The target was the anti-sigma factor antagonist from Desulfocurvibacter africanus.

Target sequence: MEEFRVDTIGEARVIRFAGEITMDNAQELKNRGRQVVEGQGRAVVMDLSKVTFIDSSGIGFLIVLKSRCDEAGKRFALLSPSVQVRKTLRLVQLDAIFPVAANEGDMARILSL

Starting minibinder sequence: MTVEELFELMKKLRDEIKNPEERKEFSIILNFLEDLEKKGKTTPEKLDFFFRALFDFYIQVQR

Predicted complex (target, then binder):
């Protein structure tokens, strides 16, 4: 099951996605993520709480999303990645690069807003 | 194929991407991997992971 929606919490746009992020949808997610970064807000948060699997193409999507935020002068964080997703992030050393909020209560602190 | 040859292949694939936004996205990922390699932060598993992602990306945008 794939579901993409965007919430606004304060100055942050929160991308909510449910399902797997793989080669089958990574290009679409890059396109939709770019539109979010180009829109309103001072921060983008990728909510991974309902993401059940992420492969190398999905990691590519996260890298591109972060880079576009950097170019736009916007803050970026991951929200609630599962243990399995965190293991993948650690494999590629993105756990040291991407700020991670464990829950929505931590977002303001993690984003430094 | 050596790691150096794979990086050169990825650069050739990047240059073949006609759409500027897709080429930029490909470049972002390739540059990230090159930076890790220059810092000595890659392993064979990590290189394989990213080269597969870049190749799959290329195939998707060229169909």
């Amino acid at each position: 099951m794939e579901e993409f929606r965007v919430d606004t919490i304060g100055e942050a746009r929160v991308i909510r996605f449910a399902g797997e992020i793989t080669m089958d949808n990574a290009q679409e997610l890059k396109n939709r993520g770019r539109q979010v970064v180009e829109g309103q807000g001072r921060a983008v948060v990728m909510d991974l709480s309902k993401v059940t699997f992420i492969d190398s193409s999905g990691i590519g999507f996260l890298i591109v999303l972060k880079s576009r935020c950097d170019e736009a002068g916007k803050r970026f964080a991951l929200l609630s990645p599962s243990v399995q997703v965190r293991k993948t992030l650690r494999l590629v050393q993105l756990d040291a690069i991407f700020p991670v909020a464990a829950n929505e209560g931590d977002m303001a602190r993690i984003l430094s807003l | 194929m050596t790691v150096e040859e794979l990086f050169e292949l990825m650069k050739k694939l990047r240059d073949e991407i006609k759409n500027p936004e897709e080429r930029k996205e490909f470049s972002i990922i390739l540059n990230f991997l090159e930076d890790l390699e220059k810092k000595g932060k890659t392993t064979p598993e990590k290189l394989d992971f990213f080269f597969r992602a870049l190749f799959d990306f290329y195939i998707q945008v060229q169909r």

All structures and changes in binding described here were computed by a model, not measured.

## Variant 1: E25W+E45F

With E25W+E45F, predicted binding came out far weaker than for the parent, here the starting design. In the binder's second helix, Glu25 had formed a salt bridge with target Arg68, hydrogen-bonded to target Gln27 and lain against target Lys30 and Val64. Binder Glu45, in the third helix, had rested on target Leu91. The variant could not be placed reliably and was dropped. Losing the negative charge beside Arg68 was one plausible cause.

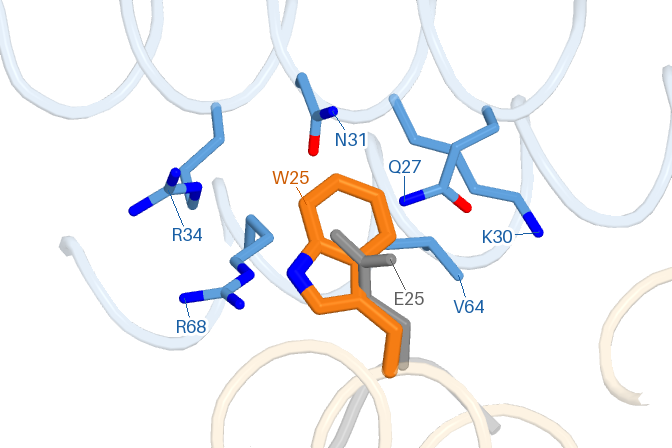
E25W is shown with target Gln27, Lys30, Val64 and Arg68, the old side chain in gray, the new one in orange and target residues in blue. Each close-up shows one of several predicted models, with close polar atoms joined by dashes; a bond that most other predictions lack is treated as absent in the text.

## Variant 2: R52M+F57Y

Given R52M+F57Y, the model expected greatly diminished binding, so the parent stayed. In the binder's third helix, position 52 only grazed target Ser56, whether as arginine or methionine. Binder Phe57 had scarcely reached target Gln27 and Lys30, whereas tyrosine packed against both and hydrogen-bonded to Gln27. These added contacts did not explain the decline.

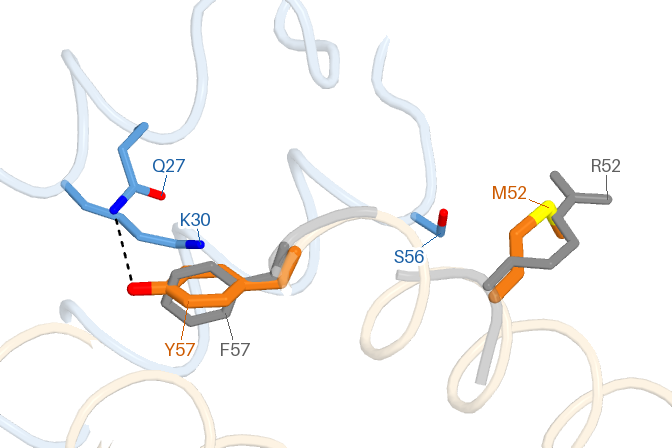
R52M+F57Y is shown with target Gln27, Lys30 and Ser56.

## Variant 3: L36Y+D56V

L36Y+D56V appeared inconsequential for predicted binding and was not kept. Leu36, in the binder's second helix, had made no consistent contact, while tyrosine hydrogen-bonded to the backbone of target Gln93 and leaned on target Ile97. Binder position 56 met target Met23 as either aspartate or valine, and binder Gln60 gained a hydrogen bond to the Met23 backbone. The new bonds may merely have replaced bonds to water.

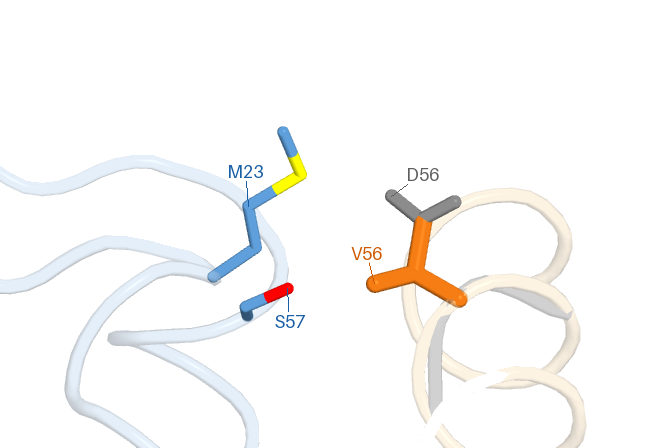
D56V is shown with target Met23 and Ser57.

## Variant 4: E25M+Q60M

With E25M+Q60M, computed binding came out far weaker than for the parent, which was retained. No dependable bound structure emerged. Binder Gln60, late in the third helix, had only brushed target Met23, so suspicion fell more on binder position 25. Methionine there, like tryptophan, could offer nonpolar surface to target Val64 but no salt bridge to target Arg68.

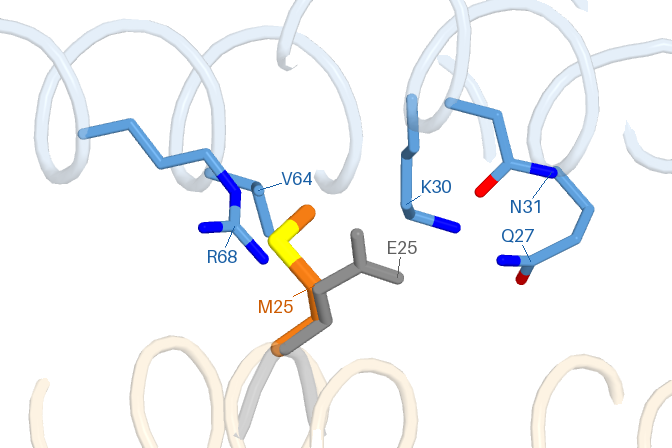
E25M is overlaid on the parent's pose, with target Gln27, Lys30, Val64 and Arg68.

## Variant 5: E22L+E45L

Given E22L+E45L, the model expected essentially unaltered binding, and the parent stayed. Binder position 22, in the second helix, remained at the fringe of target Gln27. Binder Leu45 rested on target Leu91 as the glutamate had, while binder Phe49 lost contact with target Thr88. Neither glutamate had formed a salt bridge with the target, which may be why their charges seemed dispensable.

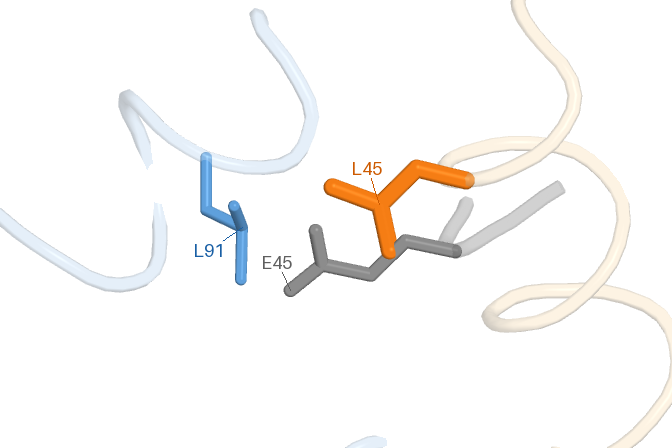
E45L is shown with target Leu91.

## Variant 6: K46T+F49A

K46T+F49A appeared beneficial to predicted binding, and this variant became the parent. In the binder's third helix, Lys46 had packed against target Val92 and Gln93 and hydrogen-bonded to the latter. Threonine kept the Val92 contact and bonded instead to the backbone of target Leu91.

Binder Phe49 had covered target Ser56, Ile59, Thr88 and Val92. Alanine gave up that packing but made a backbone hydrogen bond with Ser56, and binder Gln60 gained a bond to the backbone of target Met23. Smaller side chains may have let the helix sit better, though neither substitution was tested alone.

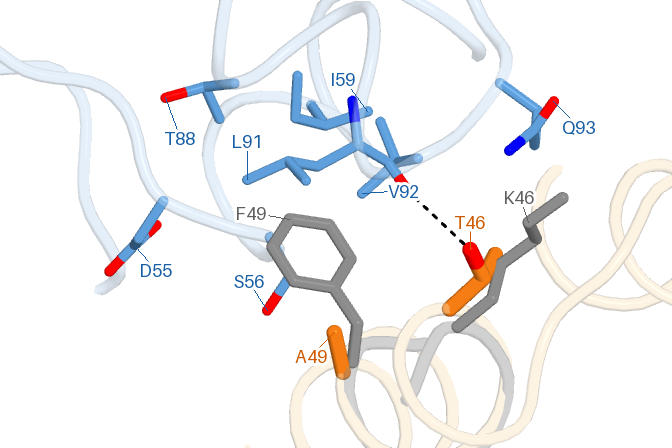
K46T+F49A is shown with target Ser56, Ile59, Thr88, Leu91, Val92 and Gln93.

## Variant 7: E25N+F50H

With E25N+F50H, predicted binding came out far weaker than for the parent. The model found no convincing placement, and the pair was discarded. In this parent, binder Glu25 had formed salt bridges with target Arg34 and Arg68, which neutral asparagine could not reproduce. Phe50, in the binder's third helix, had sat against target Ile59, Ile63 and Val92, a hydrophobic patch probably less suited to the more polar histidine. Either change could have been responsible.

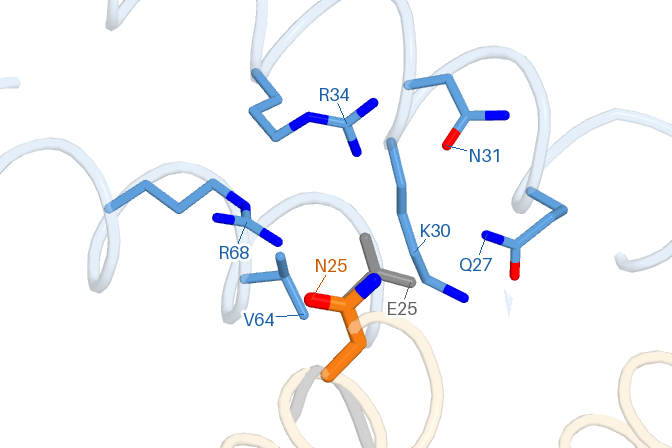
E25N is overlaid on the parent's pose, with target Gln27, Lys30, Arg34, Val64 and Arg68.

## Variant 8: I28W+K41L

Given I28W+K41L, the model expected improved binding, and both substitutions were carried forward. Ile28, in the binder's second helix, had contacted target Ile63, Val64 and Ser67. Tryptophan left Ile63 but extended along the target helix over Val64, Ser67, Arg68 and Glu71. Its broad ring plausibly suited the nonpolar stems of those charged side chains. Binder loop position 41 only skimmed target Gln93 before and after.

Elsewhere, binder Asp56 gained a hydrogen bond to target Ser57, and binder Gln60 settled against target Met23. Binder Glu25 traded its contacts with target Gln27 and Lys30 for packing against Arg68, while binder Phe50 lost target Ile59.

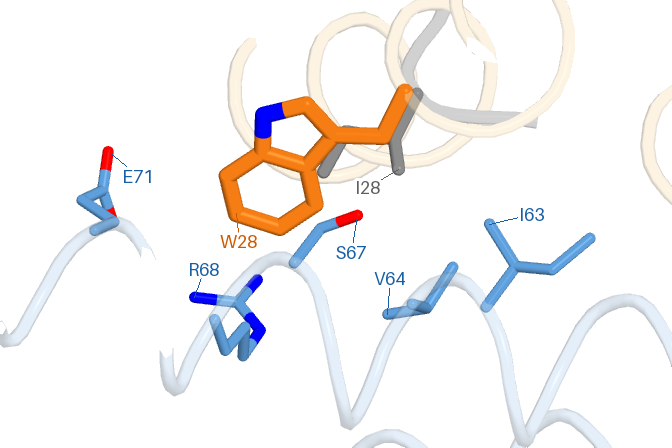
I28W is shown with target Ile63, Val64, Ser67, Arg68 and Glu71.

## Variant 9: E45H+Q60Y

E45H+Q60Y appeared detrimental to modelled binding and was not adopted. Binder Glu45 had by now only grazed target Leu91 and Val92, whereas histidine packed against Leu91. Binder Gln60 had lain on target Met23 and Gln27, and tyrosine kept only Gln27. With packing gained at one site and lost at the other, the contacts gave no clear explanation.

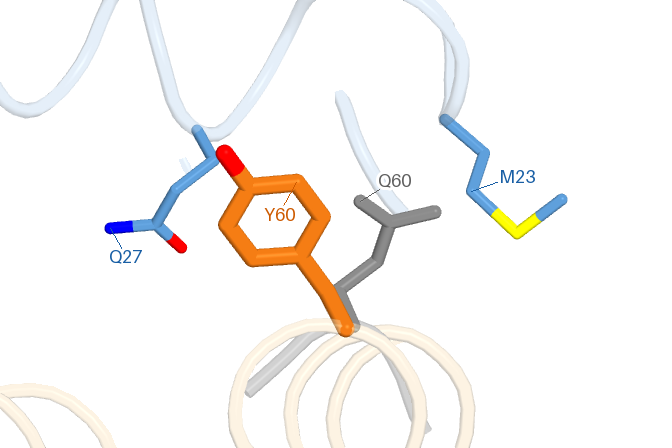
Q60Y is shown with target Met23 and Gln27.

## Variant 10: I29Y+E45Y

With I29Y+E45Y, computed binding came out far weaker than for the parent, which stayed. Ile29, in the binder's second helix, had fitted against target Gly60, Ile63 and Val64. Tyrosine lost Val64 and hydrogen-bonded to the backbone of target Ser56, while binder Tyr45 found no lasting contact.

Binder Phe50 shifted from target Ile63 to Ser56, binder Thr46 left target Val92, and binder Asp56 lost its bond to target Ser57. The shallow hollow over the target's glycine may have been too small for a tyrosine ring, disturbing the surrounding fit.

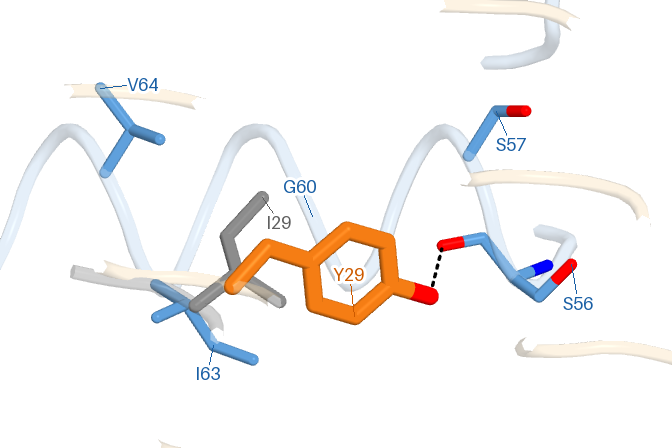
I29Y is shown with target Ser56, Gly60, Ile63 and Val64.

## Variant 11: F51Y+Q60Y

Given F51Y+Q60Y, the model expected sharply diminished binding. It could not position the variant with confidence, and the parent was retained. Binder Gln60 had contacted target Met23 and Gln27, but Phe51, in the binder's third helix, had no regular partner on the target. An added hydroxyl there might have disturbed the binder's own packing, though the interface contacts could not show this.

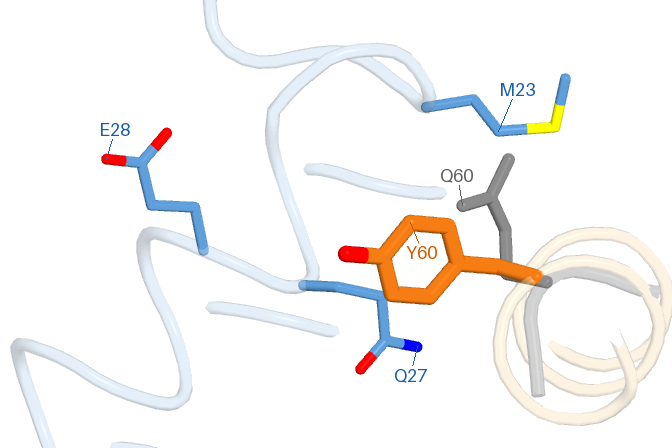
Q60Y is overlaid on the parent's pose, with target Met23, Gln27 and Glu28.

## Variant 12: F32L+L41Y

F32L+L41Y appeared highly detrimental to predicted binding and was dropped, with no trustworthy complex to inspect. Phe32, in the binder's second helix, had nestled against target Ile63, Ile97 and Phe98. Leucine, though also hydrophobic, may have been too small to cover that patch. Binder Leu41 had hardly met target Gln93, but a bulky tyrosine in the loop could also have contributed.

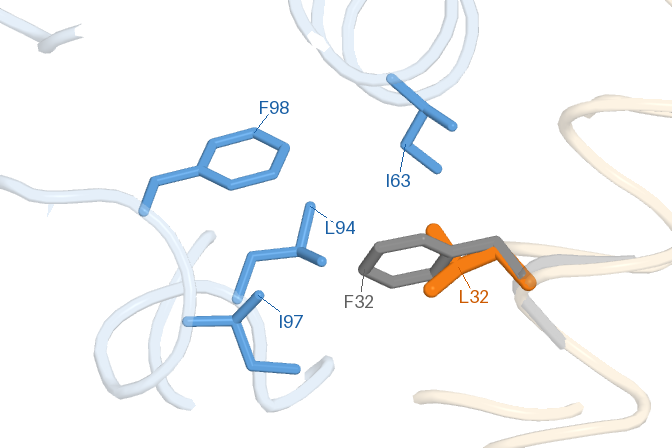
F32L is overlaid on the parent's pose, with target Ile63, Leu94, Ile97 and Phe98.

## Variant 13: W28I+T43N

With W28I+T43N, modelled binding came out far weaker than for the parent, which was kept. Restoring binder Ile28 recovered target Ile63 but surrendered the tryptophan's reach to target Arg68 and Glu71. Binder Glu25 regained polar bonds to target Gln27 and Arg34 while losing its packing against Arg68, and binder Asp56 lost its bond to target Ser57. Binder loop position 43 only brushed target Leu91 and Gln93 in either form. Together with variant 8, this suggested that the large ring mattered, although neither variant isolated it.

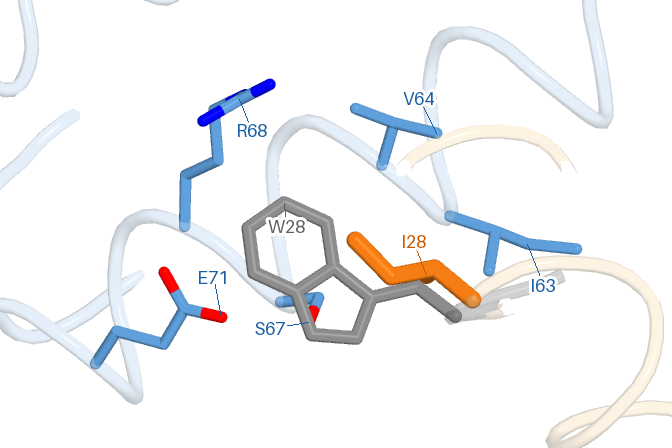
W28I is shown with target Ile63, Val64, Ser67, Arg68 and Glu71.

## Variant 14: Q60Y+V61A

Given Q60Y+V61A, the model expected improved binding, making this variant the parent. Binder Tyr60 again kept target Gln27 and let go of target Met23. Next to it, binder Val61 had just reached Gln27, whereas alanine made no persistent contact. Binder Phe50 regained target Ile59, although binder Asp56 lost its bond to target Ser57 and binder Phe57 left target Lys30.

Q60Y had accompanied declines in variants 9 and 11, so the accompanying substitution evidently mattered. A smaller neighbour may have given the ring room, or V61A may have helped by itself.

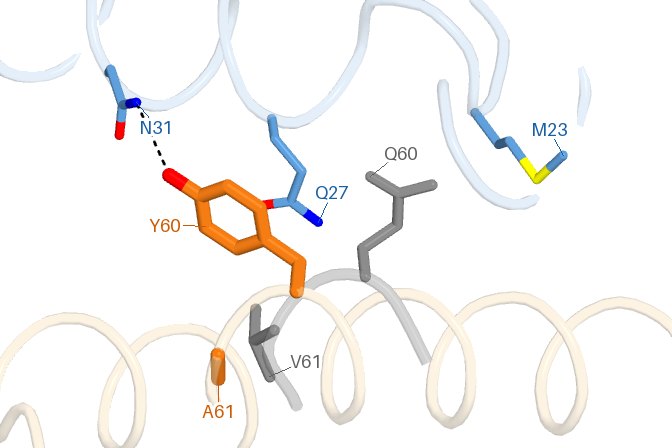
Q60Y+V61A is shown with target Met23, Gln27 and Asn31.

## Variant 15: K24E+F32D+L41G+A53K

K24E+F32D+L41G+A53K appeared severely detrimental to computed binding and was rejected. Lys24, in the binder's second helix, had formed a salt bridge with target Glu71 despite lying near the like-charged target Arg68. Binder Phe32 had covered target Ile63 and Leu94, binder Leu41 had rested on target Gln93, and binder Ala53, in the third helix, had met target Ser56.

The binder adopted a different pose, in which none of the new residues held a steady contact. Putting a charge against a hydrophobic patch was a likely cost, as were reversing a salt-bridge charge and crowding the alanine's site.

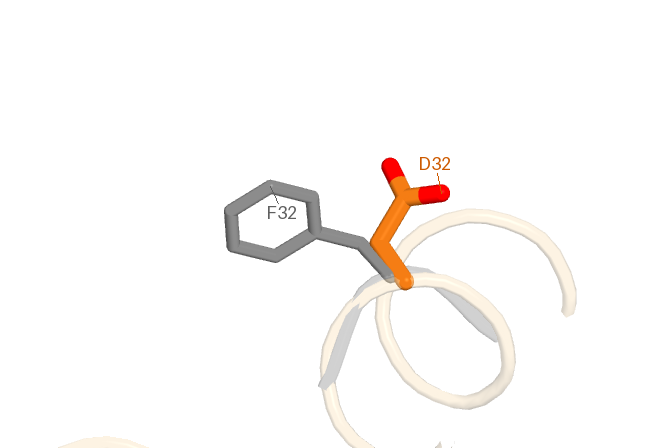
F32D is shown with the parent binder overlaid on the new pose and no target residue near enough to draw.

## Variant 16: E25D+T43N+E45H+F57D

With E25D+T43N+E45H+F57D, predicted binding came out stronger than for the parent, and all four substitutions were kept. Binder Asp25 preserved the packing against target Val64 and the salt bridge with target Arg68. Unlike tryptophan, methionine and asparagine, it retained the negative charge, supporting the inference that this position needed an acid.

Where binder Phe57 had only skimmed target Gln27 and Lys30, aspartate hydrogen-bonded to the former and formed a salt bridge with the latter. That charge pairing, unavailable to the tyrosine of variant 2, may have contributed. Binder Glu21 also gained a backbone hydrogen bond with Arg68. Binder positions 43 and 45 had no stable target contact before or after.

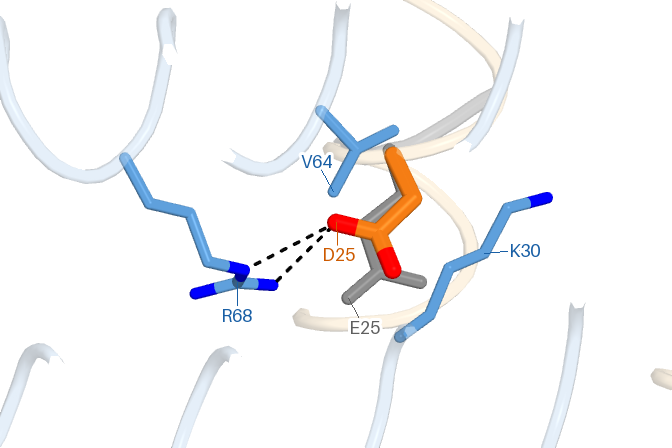
E25D is shown with target Lys30, Val64 and Arg68.

## The final design and the target's preferences

Variant 16 was the best design overall, with a confidently modelled interface and far stronger predicted binding than the start. It carried E25D+I28W+K41L+T43N+E45H+K46T+F49A+F57D+Q60Y+V61A.

Final sequence: MTVEELFELMKKLRDEIKNPEERKDFSWILNFLEDLEKKGLTNPHTLDAFFRALFDDYIYAQR

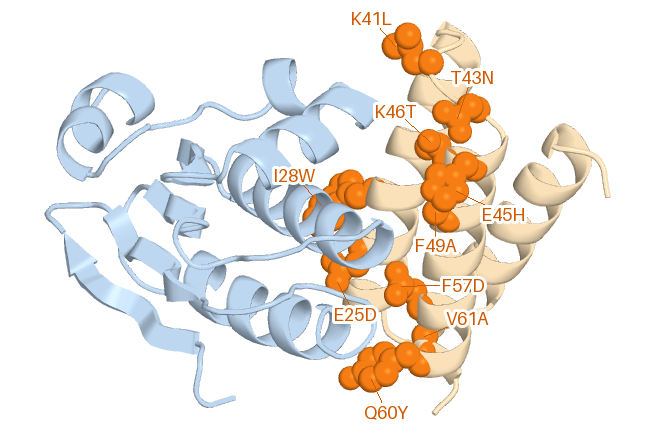
The final complex is shown with the target in pale blue, the binder in pale orange and side chains that differ from the start as orange spheres.

Because substitutions always came in groups, the preferences at single positions remained inferences. The predictions favored a hydrophobic centre, with binder Ile29 over target Gly60 and Val64, and aromatic rings at binder positions 32 and 50 against target Ile59, Ile63, Val92 and Leu94. They also favored a broad tryptophan at binder position 28, spanning target Val64 to Glu71. Around this centre, they favored complementary charges: acids at binder positions 21 and 25 facing target Arg68, binder Asp57 facing target Lys30, and binder Lys24 facing target Glu71. In the binder's third helix, they favored small residues at 49 and 53, threonine at 46, and Tyr60 paired with Ala61.

The predictions disfavored variants that removed the charge at binder position 25, enlarged 29, shrank 28, or replaced the phenylalanines at 32 and 50 with smaller or more polar residues. Extra hydrogen bonds alone were no assurance of better predicted binding.